Target, Lactobacillus 30S ribosomal protein S20: MAQSKEEHRIKNREAMRRKRAALREAAANGNKDAQETIKNYNARQNSLMNNKRKELIAKAKAGDKDAQEKLKAQRAKNALSLVYSYIKNKASLDELDELEFLAKNRLSYLEK

Starting binder, a 64-residue minibinder: SGNDAIIAFAEAAATSPRLSPGARRVFGEAVPFLREEASGRSPRAQARFYYELVREMRRERRRS

Predicted structure:
Amino acid sequence: MAQSKEEHRIKNREAMRRKRAALREAAANGNKDAQETIKNYNARQNSLMNNKRKELIAKAKAGDKDAQEKLKAQRAKNALSLVYSYIKNKASLDELDELEFLAKNRLSYLEK
Amino acid sequence: SGNDAIIAFAEAAATSPRLSPGARRVFGEAVPFLREEASGRSPRAQARFYYELVREMRRERRRS
């Protein structure tokens, strides 16, 4: 009996997932062809995301209220993501000491 | 009230002379969005998340 369309799509997705995992492993081990393949894939994904953002901005400028709300939410998420990233990856020990002191004075009552 | 606390924290960080100019800018740019609850979390959960994140990162850096 012939393979169903759904079974075919599942097998194709799993094959692509294995391919991407193998590429990541090869790149981590120093394979330059794998590193370039991942770089090109990432560049294409960034371009697609930039095009979606451009379209959203254009709709918001034209008065589309749903687009305006989505853009506002995206800006908020980006601003908060930078706070998280700063605390986790960039803040020095001296800066973390200051941030803990500020947070202790302003956030500690929420634990009660 | 939980929203007020995280806003006060971010505003204090945005103006602290003990933080770098980059840190002050990051926290200052977040303040308007904290007022509007744009994160999808409750203000209380959001405030607790950042407080505990700072404490954990300080602990980790001190061990290093």

The site is a largely helical stretch near the target's C-terminus. The binder's three helices lie against hydrophobic target residues, including L80, V83, I87 and L99, with charged ones such as R75, E95, E98 and R106 nearby. All structures and binding effects here are computed; none is measured.

Each variant is made from, and compared with, the best design so far, called the template. Target residues are labelled as such; all others are the binder's.

## Variant 1: M57A

The prediction is that M57A leaves binding about unchanged. In helix 3, methionine lies against target I87, K88 and L96. Alanine keeps the two hydrophobic partners, so the longer reach seems dispensable. The template stays.

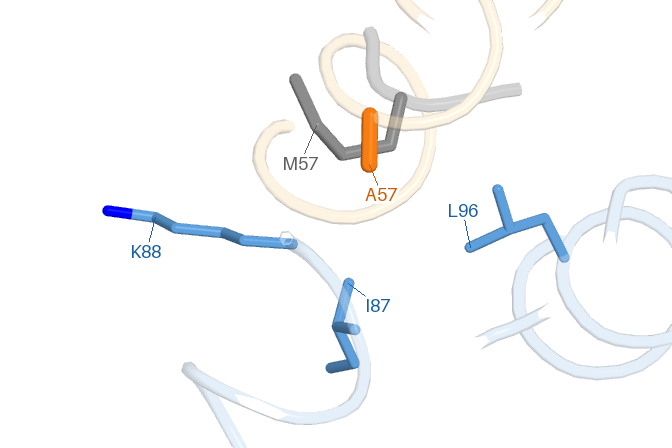
M57A beside target I87, K88 and L96, with the old side chain gray, the new one orange and the target's residues blue. Dashes in these pictures mark polar contacts in a single prediction; the text goes by what most predictions agree on, which may be fewer bonds.

## Variant 2: F49M

With F49M applied, binding is presumably maintained. The helix 3 phenylalanine rests on target Y84, which methionine only grazes. This aromatic pairing apparently contributes little, and the template is unchanged.

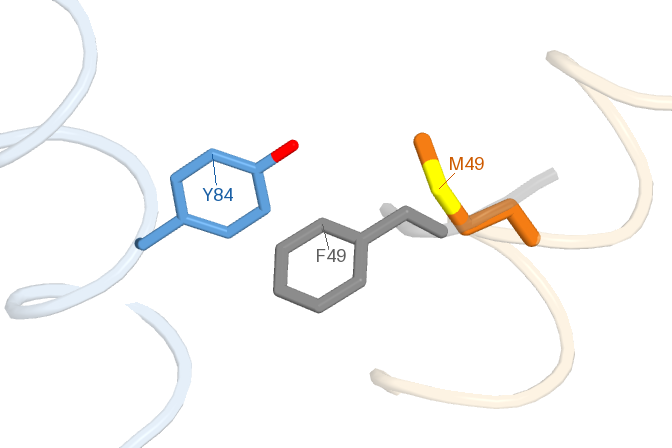
F49M beside target Y84.

## Variant 3: A12E and R44V

If the binder takes on A12E and R44V, its predicted engagement with the target is enhanced. In helix 1, glutamate keeps alanine's contact with target L102 and turns simple packing against target R106 into a salt bridge. In helix 3, valine gives up arginine's hydrogen bonds to the target backbone at L110 and K112 but still meets the L110 side chain.

Charge pairing and compact hydrophobic packing are both plausible benefits, and we cannot divide the credit. This variant becomes the template.

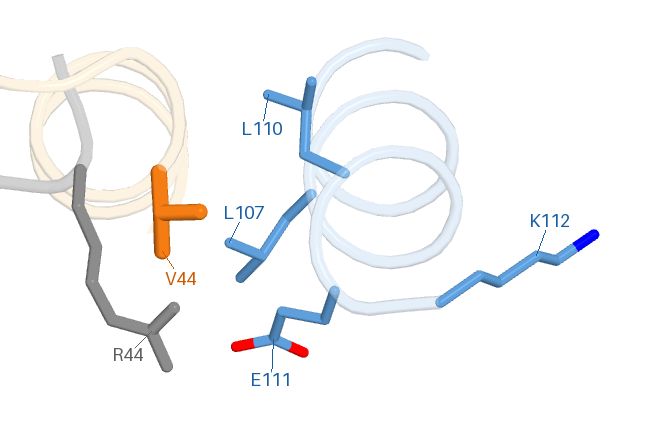
R44V beside target L107, L110, E111 and K112.

## Variant 4: L19R

The L19R variant is modelled to engage the target less strongly than the template. In the loop after helix 1, leucine touches target E95, E98 and L99. Arginine forms salt bridges with both glutamates but leaves target L99, and several helix 1 contacts shift. Exposed charge pairs may not repay the lost hydrophobic packing, so L19 stays.

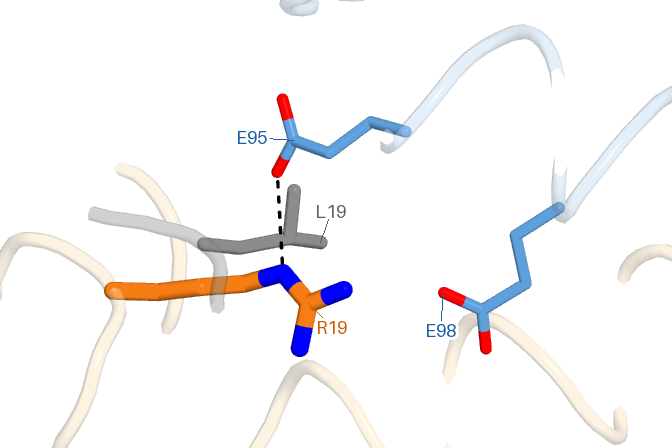
L19R near target E95 and E98, with the old binder laid onto the new pose.

## Variant 5: F27W

In the F27W variant, predicted recognition of the target is poorer than in the template. This helix 2 phenylalanine sits against target V83, I87 and L99. Tryptophan adds target Y86, but L19, V26 and Y51 each lose a contact. The larger ring probably crowds its neighbours, and F27 is retained.

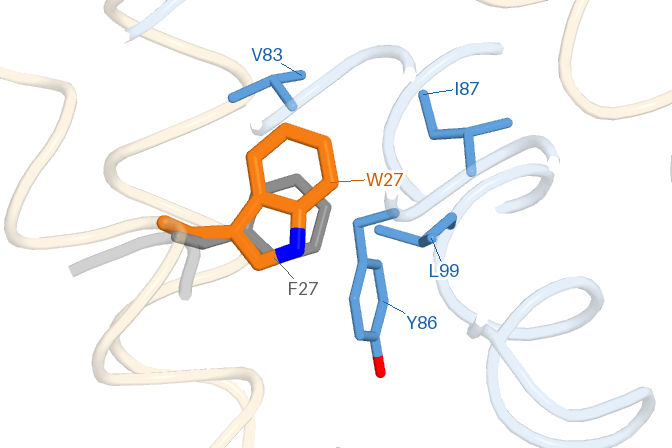
F27W among target V83, Y86, I87 and L99.

## Variant 6: F9Y and L19R

Here the binder carries F9Y and L19R, and is predicted to underperform the template by a wide margin. F9, in helix 1, normally contacts target L99, L102 and A103, while L19 also reaches target L99. The variant cannot be placed reliably, so its contacts are unknown. Since L19R alone costs less, the tyrosine hydroxyl may add a penalty in these nonpolar surroundings. Neither substitution is kept.

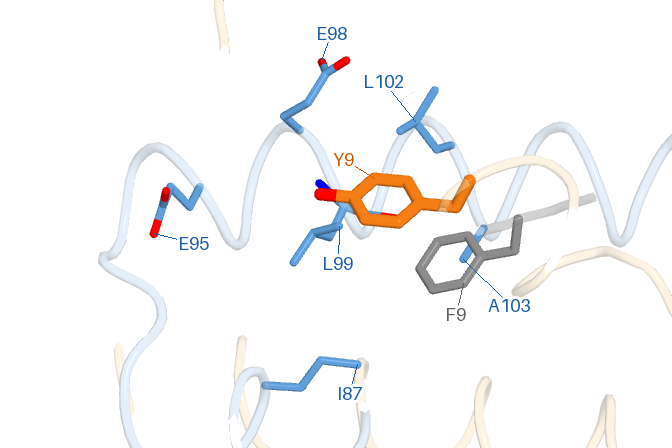
F9Y near target L99, L102 and A103, with the variant laid onto the earlier design's pose.

## Variant 7: F33D

The prediction is that F33D strengthens binding. The helix 2 phenylalanine touches target R75 and A79; aspartate touches only the arginine. An acid plausibly suits that positive neighbour better, although no salt bridge is modelled. Elsewhere, Y50 gains target A103 and F27 loses target I87. F33D enters the template.

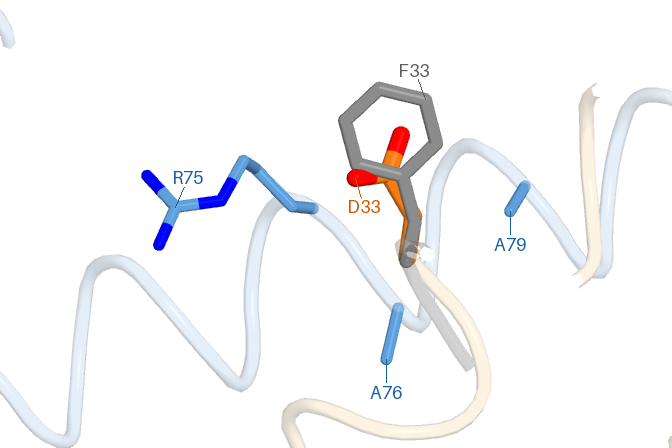
F33D beside target R75, A76 and A79.

## Variant 8: E36D

With E36D applied, binding is expected to hold about level. Near the end of helix 2, glutamate lies against target K72, whereas the shorter aspartate forms a salt bridge with target R75. Either acid seems to suit this basic patch, and the template keeps E36.

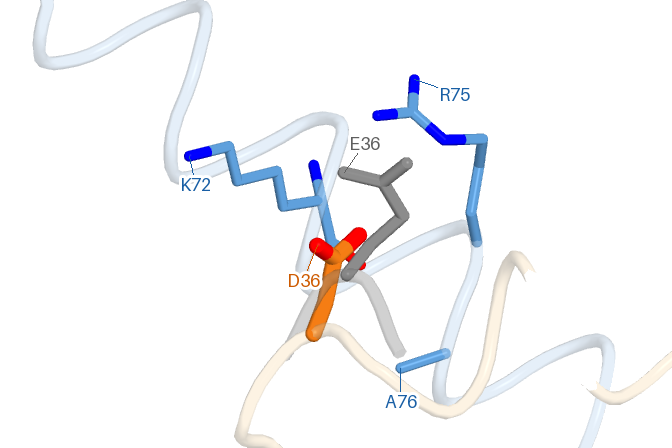
E36D near target K72, R75 and A76.

## Variant 9: I6L and P43W

If the binder takes on I6L and P43W, its predicted engagement is roughly preserved. In helix 1, isoleucine contacts target L80, which leucine merely brushes. In helix 3, proline meets target L110, while tryptophan reaches target A76 and L80 instead. Hydrophobic contact appears to be redistributed without net benefit, so neither is adopted.

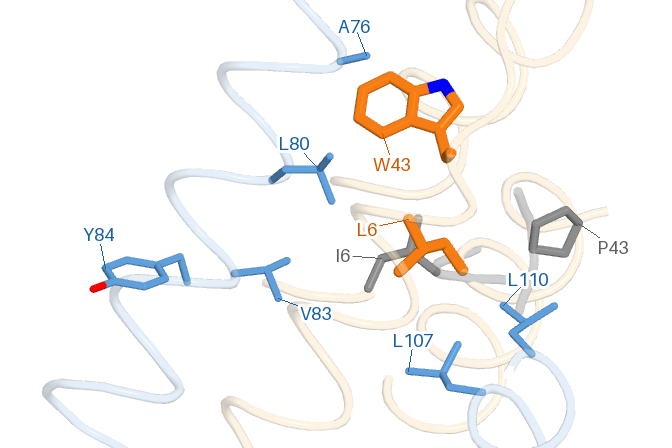
I6L and P43W with target A76, L80, L107 and L110.

## Variant 10: A23Y and L53K

The variant with A23Y and L53K is modelled to engage the target far less strongly than the template. A23, in helix 2, sits against target Y86, and L53, in helix 3, against target Y84, I87 and K88. No dependable bound arrangement emerges. Added bulk at 23, or a positive charge beside hydrophobic residues and a lysine at 53, could be responsible. Both are discarded.

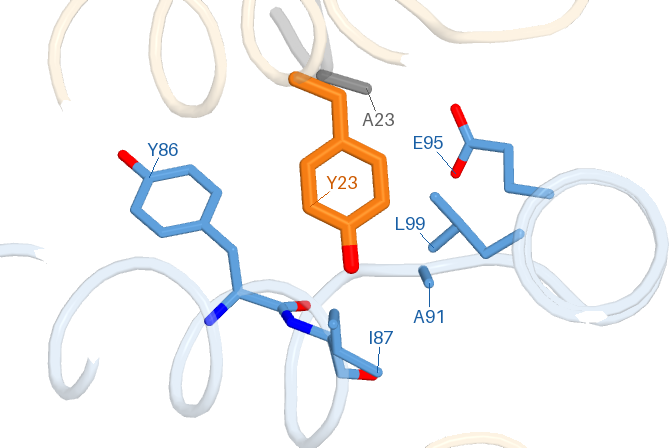
A23Y beside target Y86, I87, A91, E95 and L99.

## Variant 11: F27T and E37I

In the variant with F27T and E37I, predicted recognition is poorer. F27 now spans target V83, Y86 and L99, of which threonine keeps only V83. In the loop after helix 2, isoleucine removes a like-charge approach to target E69, keeps target A73 and A76, and adds target K72. That looks harmless, making the lost ring the likelier cause, though it is not isolated. The template stands.

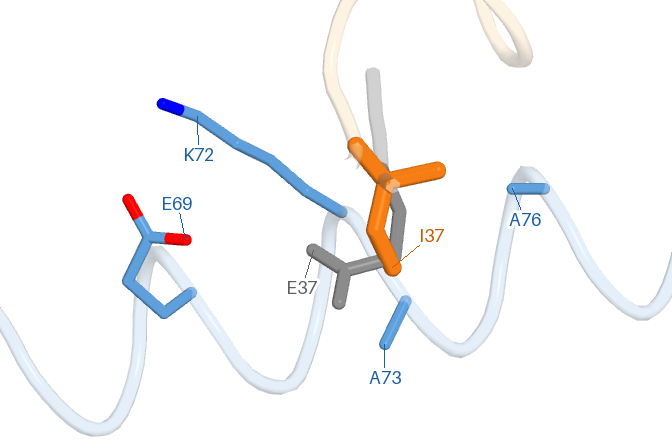
E37I near target E69, K72, A73 and A76.

## Variant 12: L34R

Here the binder carries L34R and is predicted to fall far below the template. Leucine in helix 2 covers target A79 and L80; arginine leaves both and only skims target A76. D33 and E36 also lose their contacts with target R75 and K72. A long, charged side chain seems to unseat this end of the helix, so L34 remains.

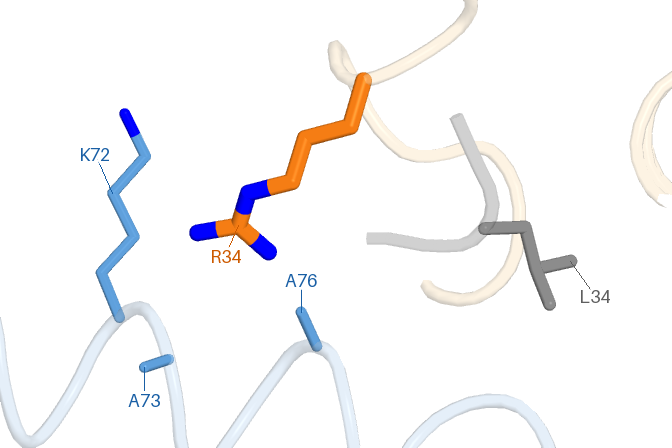
L34R near target K72, A73 and A76, with the old binder laid onto the new pose.

## Variant 13: A10F

The prediction is that A10F strengthens binding. Alanine in helix 1 makes no consistent contact, but phenylalanine reaches target L80 and V83. V26 and F27 gain target V83 and I87 respectively, although I6, A8 and F9 each lose a contact. The ring probably fills unused hydrophobic space, and it is carried into the template.

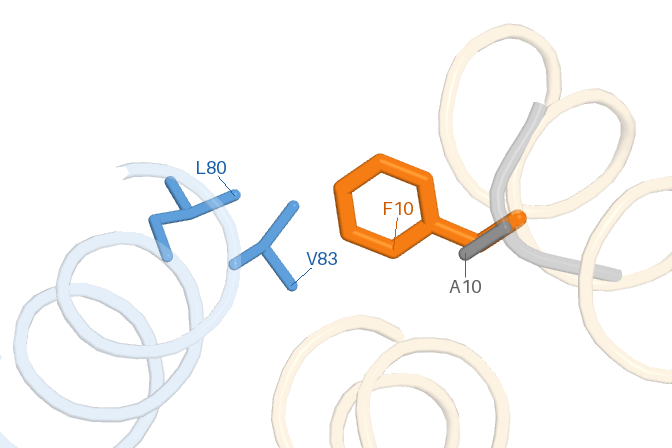
A10F against target L80 and V83.

## Variant 14: E37Y

With E37Y applied, binding is presumably maintained. Tyrosine keeps glutamate's contacts with target A73 and A76 and adds target K72. This loop position seems tolerant, which supports suspecting F27T in variant 11. The template keeps E37.

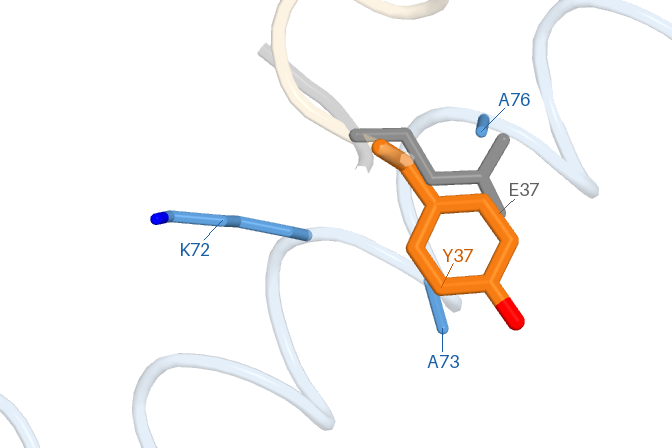
E37Y beside target K72, A73 and A76.

## Variant 15: F10T and R18L

If the binder takes on F10T and R18L, its engagement is expected to be impaired. Threonine loses target L80 and scarcely reaches target V83. In the loop after helix 1, leucine still touches target E98 but cannot make arginine's salt bridge. Either loss could matter, though variant 13 points toward the ring. Neither is kept.

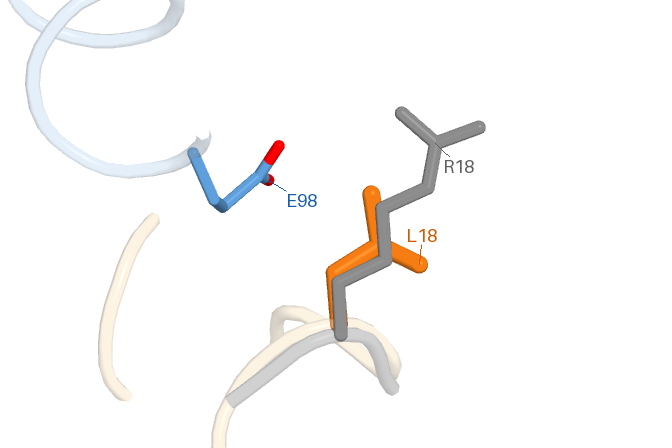
R18L beside target E98.

## Variant 16: R61Q

The R61Q variant is modelled to engage the target about as strongly as the template. Late in helix 3, arginine hydrogen-bonds to the target backbone at K88 and A91. Glutamine keeps the latter bond and the packing on target L93 and L96, so the charge appears unnecessary. The template is unchanged.

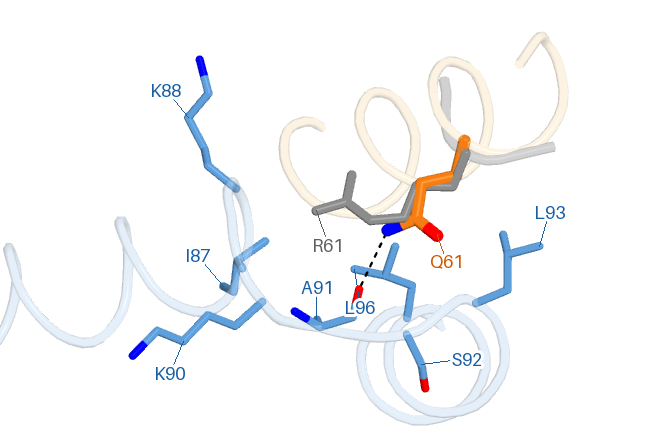
R61Q near target K88, A91, L93 and L96.

## Variant 17: A23Y

In the A23Y variant, predicted recognition is poorer than in the template. Alanine meets only target Y86. Tyrosine also reaches target I87, A91, E95 and L99 and hydrogen-bonds to the target backbone at I87, while A30 loses target A79.

These mostly added contacts do not explain the decline; crowding is one possibility. The larger drop in variant 10 hints that L53K also hurt, although the templates differ. A23 stays.

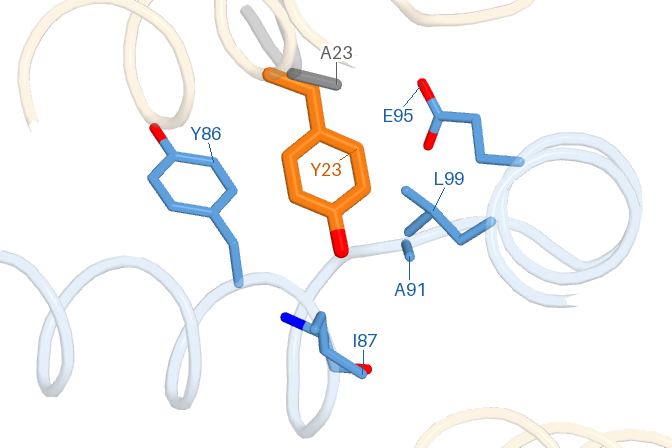
A23Y among target Y86, I87, A91, E95 and L99.

## Variant 18: R18D and R61K

Here the binder carries R18D and R61K, and is predicted to roughly match the template. Aspartate replaces the salt bridge to target E98 with a like-charge approach. Lysine loses arginine's backbone hydrogen bonds but contacts target S92, L93 and L96. Both positions seem forgiving, which further implicates F10T in variant 15. Neither substitution is adopted.

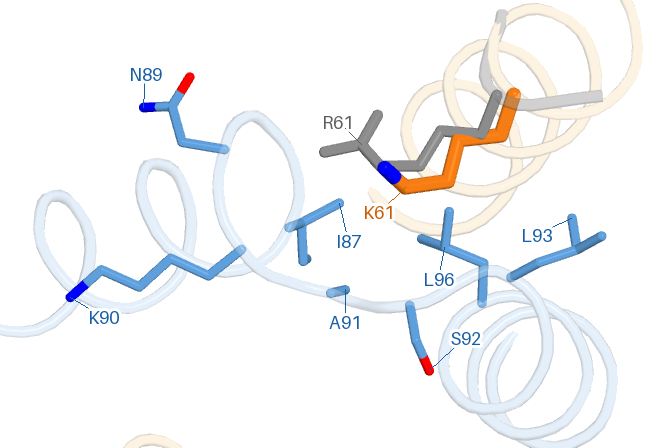
R61K near target A91, S92, L93 and L96.

## What the target asks of a binder

The best design is variant 13, which carries A10F, A12E, F33D and R44V and is predicted to bind far better than the starting binder, with a confidently modelled interface.

Final sequence: SGNDAIIAFFEEAATSPRLSPGARRVFGEAVPDLREEASGRSPVAQARFYYELVREMRRERRRS

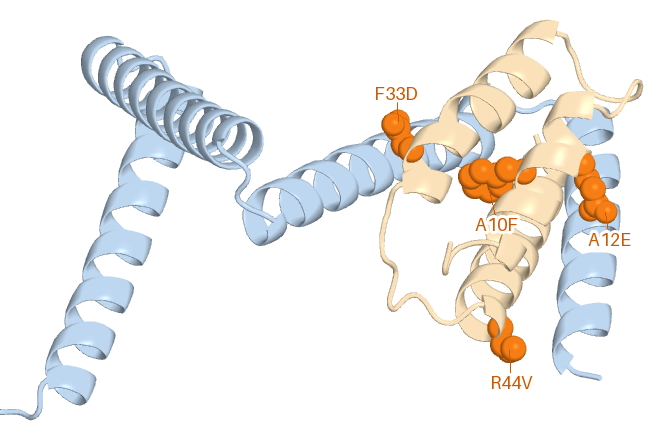
The final complex, with the target pale blue, the binder pale orange and side chains that differ from the start as orange spheres.

The predictions favor a closely fitted hydrophobic centre: phenylalanine at 10 against target L80 and V83, phenylalanine at 27 against target V83, I87 and L99, and leucines at 19 and 34 against target L99 and L80 respectively. Position 23 does better small. F9 and L53 are probably worth keeping, though they were only changed in pairs.

At the edges, the predictions favor aspartate at 33 beside target R75, and glutamate at 12 facing target R106 together with valine at 44 on target L110. Positions 18, 36, 37, 49, 57 and 61 appear more tolerant. What they disfavor is replacing the packing leucines with charged residues, even to gain salt bridges, and adding bulk at 23 or 27, where the fit already seems snug.